Student: The site on this TonB C-terminal domain-containing protein mixes tryptophans, acidic and basic side chains, and a strand with backbone groups open to hydrogen bonding. How does a nanobody suit a surface that is both greasy and charged?

The target is: MKRFALFGAAALFFCASSHPGFAQEKSCRQNNPVNTLEAMWDALGRCWQAPVGSKGMEVTVRFSLKRDGSLYGKPQITWLKKDGSERERKDFVASVFGALETVLPIPFTESMGKAVAGRPLTIRFSSRDPNEKTL

The starting nanobody is: QVQLVESGGGLVQAGGSLRLSCAASGSIFSIIRMGWYRQAPGKQRELVAAIFSDGSTNYADSVKGRFTISRDNAKNTVYLQMNSLKPGDTAVYYCNLRQRDGGTLEWYWGQGTQVTVSS

In silico complex, binder last:
Amino acid sequence: MKRFALFGAAALFFCASSHPGFAQEKSCRQNNPVNTLEAMWDALGRCWQAPVGSKGMEVTVRFSLKRDGSLYGKPQITWLKKDGSERERKDFVASVFGALETVLPIPFTESMGKAVAGRPLTIRFSSRDPNEKTL
Amino acid sequence: QVQLVESGGGLVQAGGSLRLSCAASGSIFSIIRMGWYRQAPGKQRELVAAIFSDGSTNYADSVKGRFTISRDNAKNTVYLQMNSLKPGDTAVYYCNLRQRDGGTLEWYWGQGTQVTVSS
Repeated sequence: MKRFALFGAAALFFCASSHPGFAQEKSCRQNNPVNTLEAMWDALGRCWQAPVGSKGMEVTVRFSLKRDGSLYGKPQITWLKKDGSERERKDFVASVFGALETVLPIPFTESMGKAVAGRPLTIRFSSRDPNEKTL
Repeated sequence: QVQLVESGGGLVQAGGSLRLSCAASGSIFSIIRMGWYRQAPGKQRELVAAIFSDGSTNYADSVKGRFTISRDNAKNTVYLQMNSLKPGDTAVYYCNLRQRDGGTLEWYWGQGTQVTVSS
């Protein structure tokens, strides 16, 4: 007795390829838990790279973080040194906001996240000019 | 003010090695990160390698396994050991330093050192 029924329909399922830059976007971030203000300040700056030609530029940014270390609302510029061209200043500001976007969320411990949540933070980002005069 | 002085650049044949040094001096506070960037003619400046205060490192994919960044904390000096050099590694190499002074994050560039890799 019977039977061989040979029907093979191989349905090929392809997964979409992953984004090639995903791992690189995380390479500068703080991975270890943050449980002190000093560690938080250091972590917030880990992804910032000043643009070429930005020497002498400064911006002060104010923002708050959520308990989970993500942004609460949008960062606000509280001071911008009027140096360089408008394009150069825009590029400098973009570098700072891009760095904050990349580095967040900060991996707070539970107690640190509770302590920092909703509190205003102010950071100055400064691209130094090594030839700055002492006057 | 911080001064960054790069040294160790030069001309080398493909497959050769060079070691770059960058010494930081002046008003040193809390160094968070030192690194090496490079810029070839007609290209944008790109990160090559960075070392953070906690000893963690970051490398560009194009140099992984060939380049090693290291640091001497006593001298505030960072090094880049470059092995198996290729003509595509030809660029000006710039040291950078990022430090924190209280609520201020500071970024410094060095003057650059030329690396030329001949075929």

Tutor: All structures and outcomes here are predictions, and no binding has been measured. Numbering runs sequentially along each chain, not by an antibody scheme.

At the start, binder CDR3 residues Gly103, Leu105 and Trp107 pair their backbone with target Arg124, Ser126 and Arg128, while the leucine and tryptophan side chains rest against target Trp48. Salt bridges surround this core: binder Asp54 with target Arg46, binder Arg100 with target Glu38 and Asp42, and binder Glu106 with target Arg128. Each variant is compared with the best design so far, the template.

Student: What do the CDR3 mutations G103Y and W107F do?

Tutor: The pair is favored by the calculation, and both enter the template. Binder Tyr103 keeps glycine's backbone bond to target Arg124 and adds a ring against target Trp41. Binder Phe107 touches target Trp48, Gln49 and Ala50, as tryptophan does. Covering Trp41 is a plausible gain, but neither mutation can be credited alone.

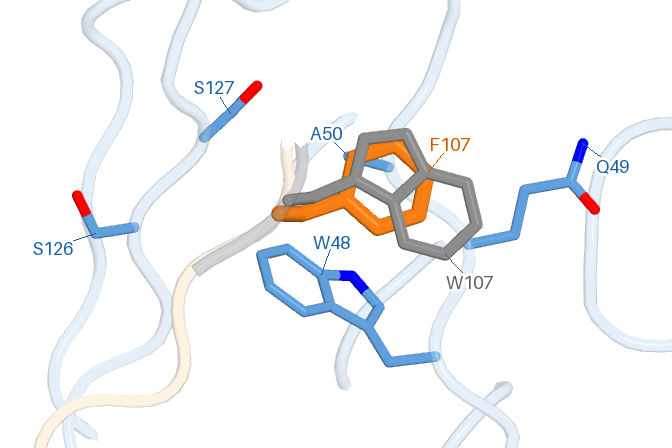
W107F beside target Trp48, Gln49 and Ala50, with the old side chain gray, the new one orange and target residues blue. Each close-up shows one of several predicted models, with close polar atoms joined by dashes; only those that persist from model to model count as bonds in the text.

Student: How about D54K with L105I?

Tutor: This variant is disfavored, so the template stays. In CDR2, lysine gives up aspartate's salt bridge to target Arg46 and finds no lasting partner. Binder Ile105 keeps leucine's contacts with target Gly45, Trp48, Ile123 and Phe125, which makes the charge reversal the likelier cause.

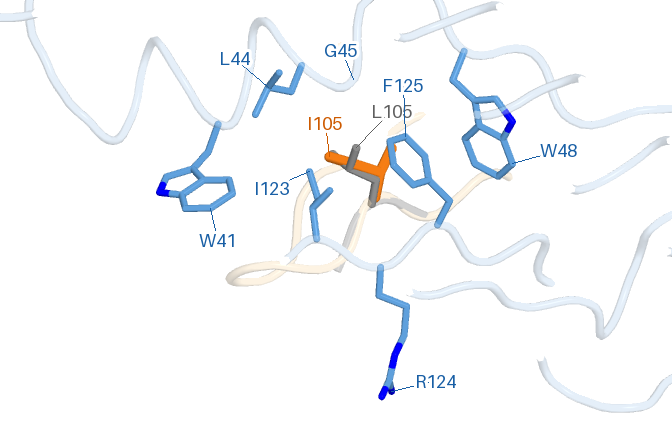
L105I among target Gly45, Trp48, Ile123 and Phe125.

Student: And I32Y with E106D?

Tutor: The calculation disfavors them. In CDR1, Ile32 lies against target Asp42, Gly45 and Arg46; tyrosine hydrogen-bonds to the Gly45 backbone but leaves Arg46. Binder Leu105 also loses touch with target Gly45 and Trp48. Since binder Asp106 still pairs with target Arg128, the bulky ring may be what unsettles the packing.

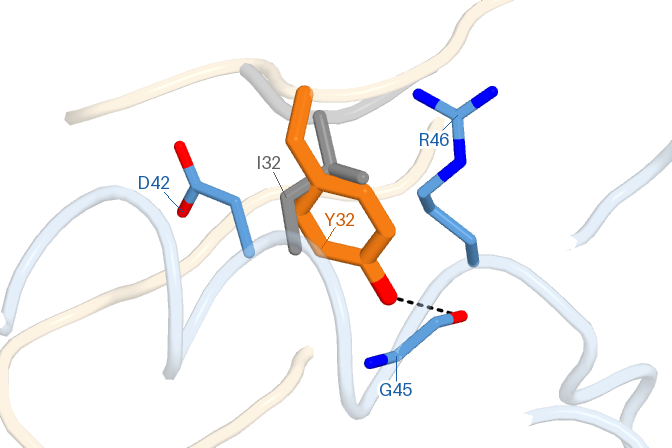
I32Y next to target Asp42, Gly45 and Arg46.

Student: What happens with F52Y, D54N, R100W and Y108R?

Tutor: They are strongly disfavored, and the nanobody shifts on the target. Neutral side chains at binder positions 54 and 100 lose the salt bridges to target Arg46, Glu38 and Asp42. Binder Arg108 lacks tyrosine's packing against target Arg128 and Pro130, and binder Glu106 loses its bridge too. Stripping away these charge pairs probably matters, though the four effects cannot be separated.

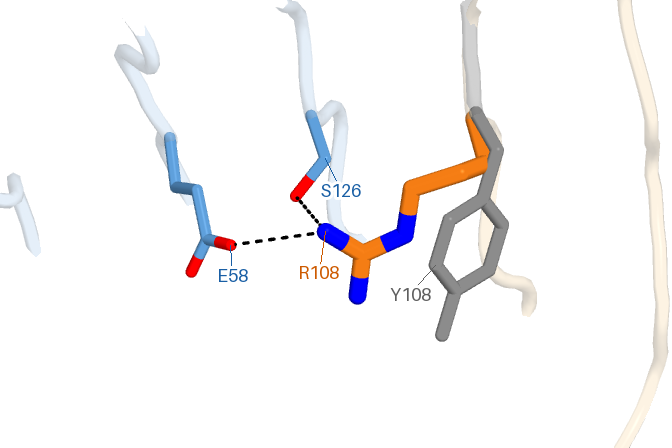
Y108R with target Glu58 and Ser126, the old binder laid onto the new pose.

Student: What of S30I, F52Y, S56Q and Y108W?

Tutor: The calculation is indifferent, and none is kept. Binder Tyr52 and Gln56 both add hydrogen bonds to target Arg46, and the glutamine also reaches target Ser27 and Asn31. Binder Trp108 takes over tyrosine's contacts, while Ile30 only grazes the target. Exposed hydrogen bonds compete with water, which may explain why adding them brings no gain.

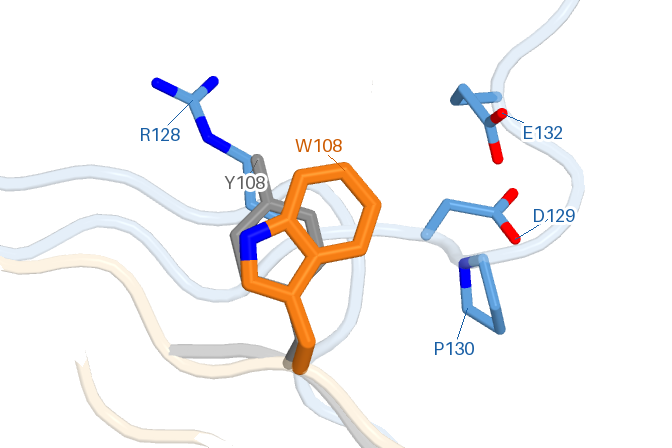
Y108W near target Arg128 and Pro130.

Student: Does Y103K alone change anything?

Tutor: It comes out about even, so tyrosine stays. Binder Lys103 also lies against target Trp41 and keeps the backbone bond to target Arg124. Lysine's long hydrocarbon stem can apparently stand in for a ring here.

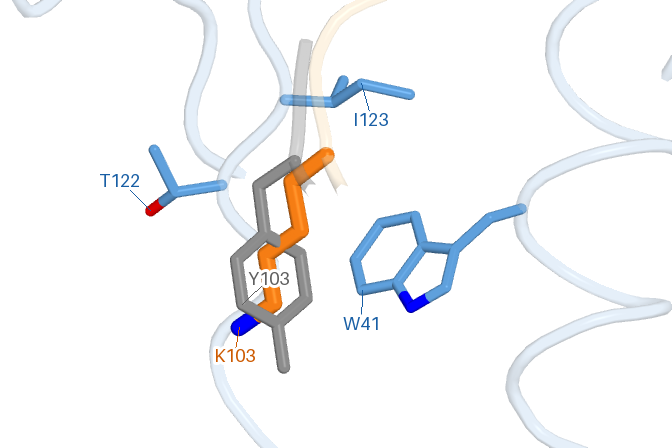
Y103K beside target Trp41, Thr122 and Ile123.

Student: What about F29G in CDR1?

Tutor: That mutation is favored by the calculation and joins the template. Neither phenylalanine nor glycine holds a contact with the target. Elsewhere, binder Arg98 gains a hydrogen bond to target Gln49, and binder Leu105 reaches target Leu44. Glycine may let the loops settle differently, but the contacts offer no direct explanation.

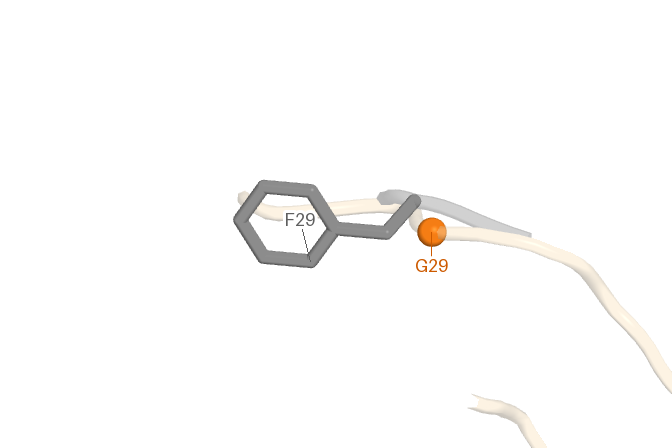
F29G, with no target residue near enough to draw.

Student: And L105E?

Tutor: It is strongly disfavored. Binder Leu105 sits in a hydrophobic pocket formed by target Leu44, Gly45, Trp48, Ile123 and Phe125. Glutamate keeps the backbone pairing but touches only the last three. The likely cost is taking a carboxylate out of water without giving it a positive partner.

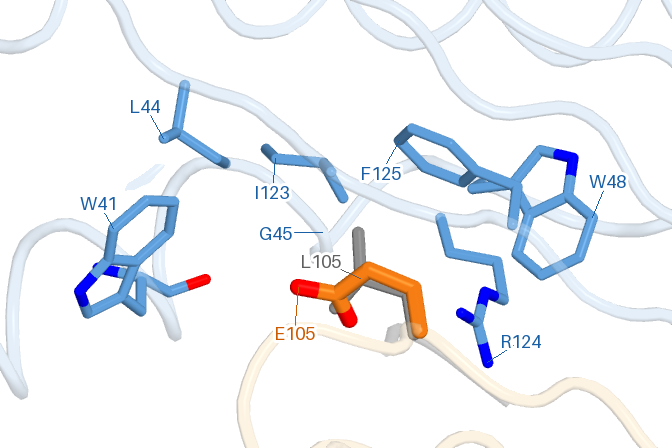
L105E among target Leu44, Trp48, Ile123 and Phe125.

Student: How do F52Y, R98V, T104I and E106D fare?

Tutor: They are neither favored nor disfavored, leaving the template unchanged. Valine drops the hydrogen bonds from binder Arg98 to target Gln49 and the backbone of Arg46 and Trp48, but binder Arg33 picks up those backbone partners, perhaps compensating. Binder Tyr52 and Asp106 preserve the old contacts, while Ile104 only brushes the target strand.

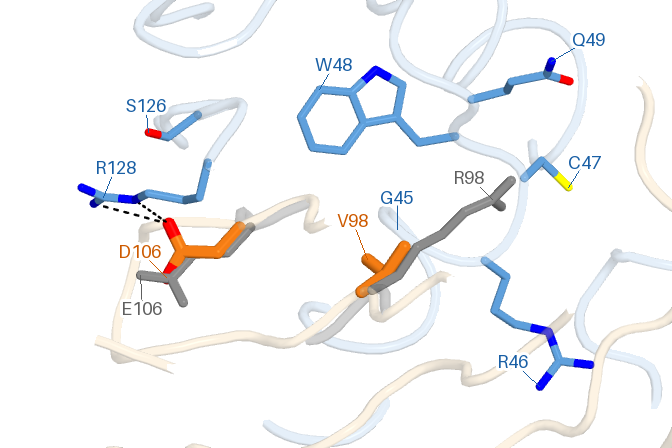
R98V and E106D with target Arg46, Trp48, Gln49 and Arg128.

Student: What does Y103K do now that the template has Gly29?

Tutor: Again the calculation has no preference, and tyrosine remains. Lysine preserves the contacts with target Trp41 and Arg124. Binder Leu105 slips away from target Leu44 at no evident cost.

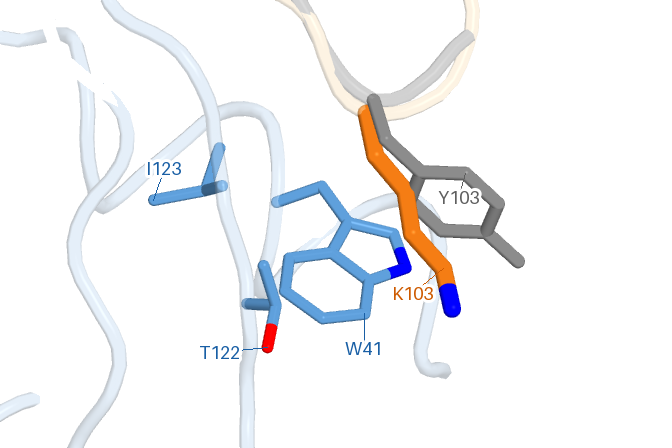
Y103K near target Trp41, Thr122 and Ile123.

Student: Suppose I32E, F52W, N58Q and Y103E come together?

Tutor: The calculation strongly disfavors that variant. It yields no reliable placement, so the new contacts are unknown. In the template, binder Ile32 touches target Asp42 and binder Tyr103 covers target Trp41. Glutamates could bring repulsion at the first spot and poor packing at the second, but that is conjecture.

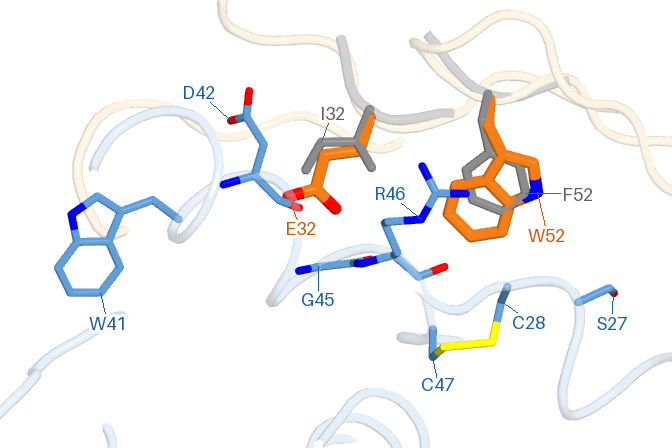
F52W and I32E laid onto the earlier design's pose, near target Cys28, Asp42 and Arg46.

Student: And I32T, L105R, E106S and Y108R?

Tutor: These are also strongly disfavored, and the binder moves. Its Arg105 leaves the pocket for target Trp41, with backbone pairing slipping to target Thr122 and Arg124. Binder Ser106 cannot keep the salt bridge, and binder Arg108 ends up near the like charges of target Arg124 and Arg128. Added positive charge seems ill suited to this stretch.

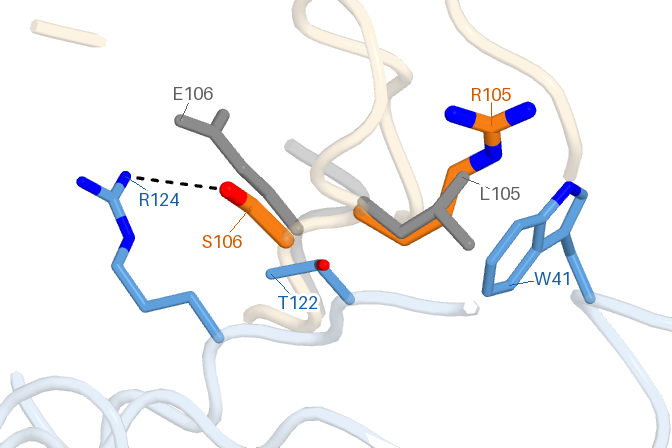
L105R and E106S with target Trp41, Thr122 and Arg124, the old binder laid onto the new pose.

Student: What is the effect of Y103N?

Tutor: Asparagine is disfavored. It still touches target Trp41 and bonds to the backbone of target Arg124. Binder Leu105 loses target Leu44, but that also happens harmlessly with Y103K. The contacts leave the result unexplained; perhaps a short polar side chain covers tryptophan less well than tyrosine or lysine.

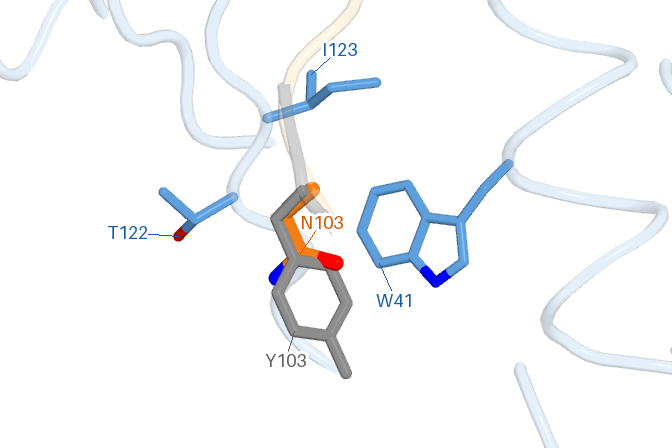
Y103N beside target Trp41, Thr122 and Ile123.

Student: How about I32Y, R98W, Y103W and L105V?

Tutor: This set is strongly disfavored by the calculation. Binder Trp98 loses arginine's hydrogen bonds, binder Trp103 no longer covers target Trp41, and binder Tyr32 moves off target Gly45 and Arg46. The smaller binder Val105 fails to reach target Leu44 and Gly45. Crowded surroundings and an underfilled pocket could both contribute.

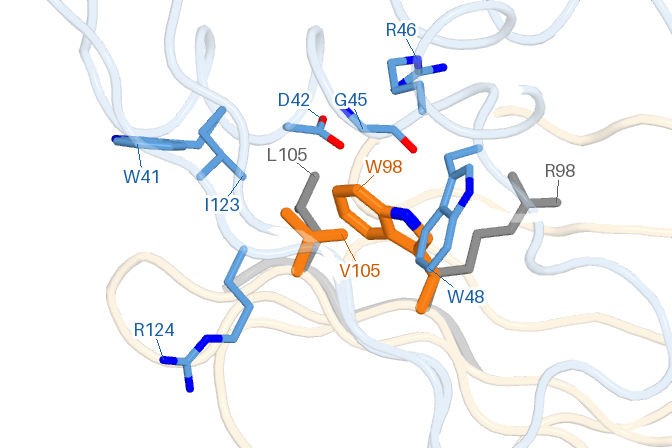
L105V and R98W among target Trp41, Gly45, Trp48 and Ile123.

Student: What does Y59L do in CDR2?

Tutor: It makes no real difference and is not kept. Binder Tyr59 only skims target Gln24, and leucine has no persistent contact, so there seems little to lose here.

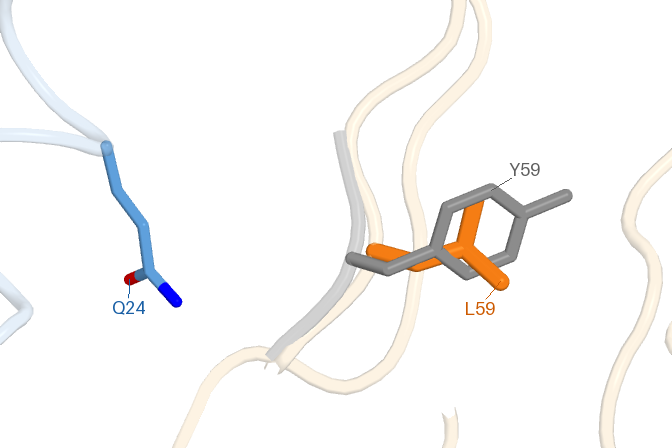
Y59L near target Gln24.

Student: And R98L, Y103K, L105I and F107W?

Tutor: The calculation favors this combination, which becomes the template. Binder Leu98 packs against target Arg46 and Trp48, while binder Arg33 takes over the hydrogen bonds to their backbone. Binder Lys103, Ile105 and Trp107 keep their predecessors' contacts, apart from target Leu44. Nonpolar packing with the backbone bonds still satisfied may be the advantage, although no single mutation is isolated.

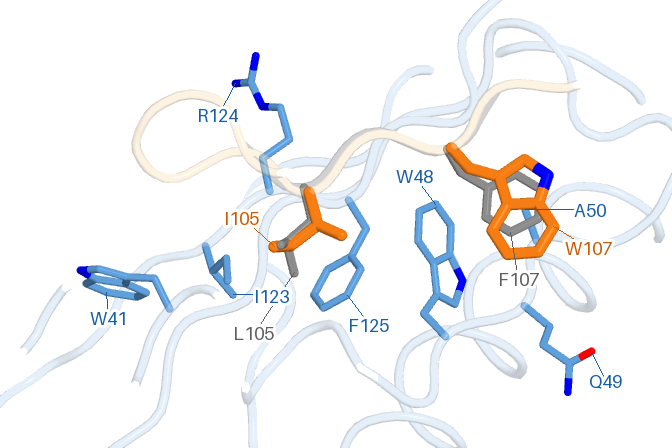
L105I and F107W against target Trp48, Gln49, Ile123 and Phe125.

Student: What about F52Y with K103Y?

Tutor: The result is about level, so the template stands. Either ring at binder position 52 rests on target Cys28 and Arg46, and binder Tyr103 covers target Trp41 as lysine does. Binder Arg33 loses its bond to the target Arg46 backbone without apparent penalty.

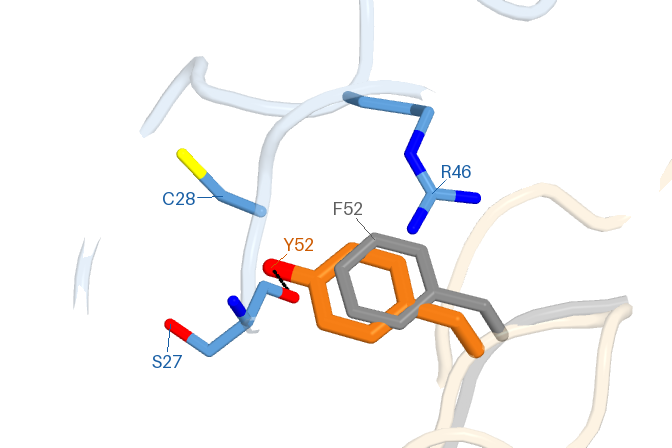
F52Y beside target Ser27, Cys28 and Arg46.

Student: Which design is best overall?

Tutor: The one carrying F29G, R98L, G103K and L105I relative to the start, with position 107 back to tryptophan. It is strongly favored over the starting nanobody, and its interface is predicted with confidence.

Its sequence is: QVQLVESGGGLVQAGGSLRLSCAASGSIGSIIRMGWYRQAPGKQRELVAAIFSDGSTNYADSVKGRFTISRDNAKNTVYLQMNSLKPGDTAVYYCNLLQRDGKTIEWYWGQGTQVTVSS

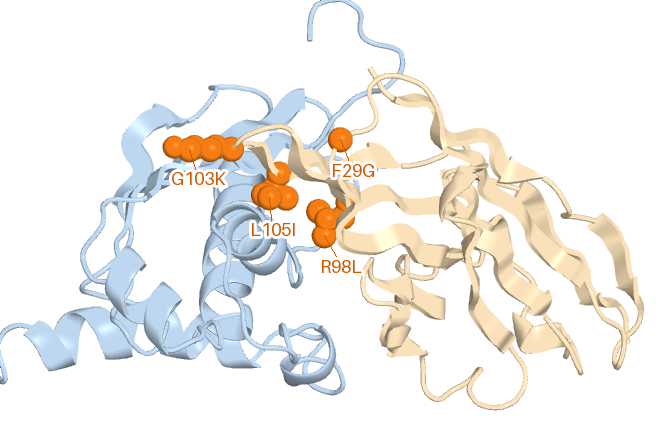
The whole final complex, with the target pale blue, the binder pale orange and side chains that differ from the start as orange spheres.

Student: So what does this target want from a binder?

Tutor: The predictions favor a CDR3 that pairs its backbone with target Arg124, Ser126 and Arg128. On the binder, that goes with leucine or isoleucine at 105 in the pocket, an aromatic at 107 against target Trp48, and tyrosine or lysine at 103 along target Trp41. Binder Gly29 is favored despite making no contact, and Leu98 is favored as part of a combination.

Around that core, the favored binders keep Ile32, rings at 52 and 108, and complementary charges: Asp54 for target Arg46, Arg100 for target Glu38 and Asp42, and an acid at 106 for target Arg128. The predictions argue most directly against charge at binder position 105 and asparagine at 103. With less certainty, because the mutations come in groups, they also disfavor replacing binder Ile32, putting arginine at 108, or giving up the salt bridges.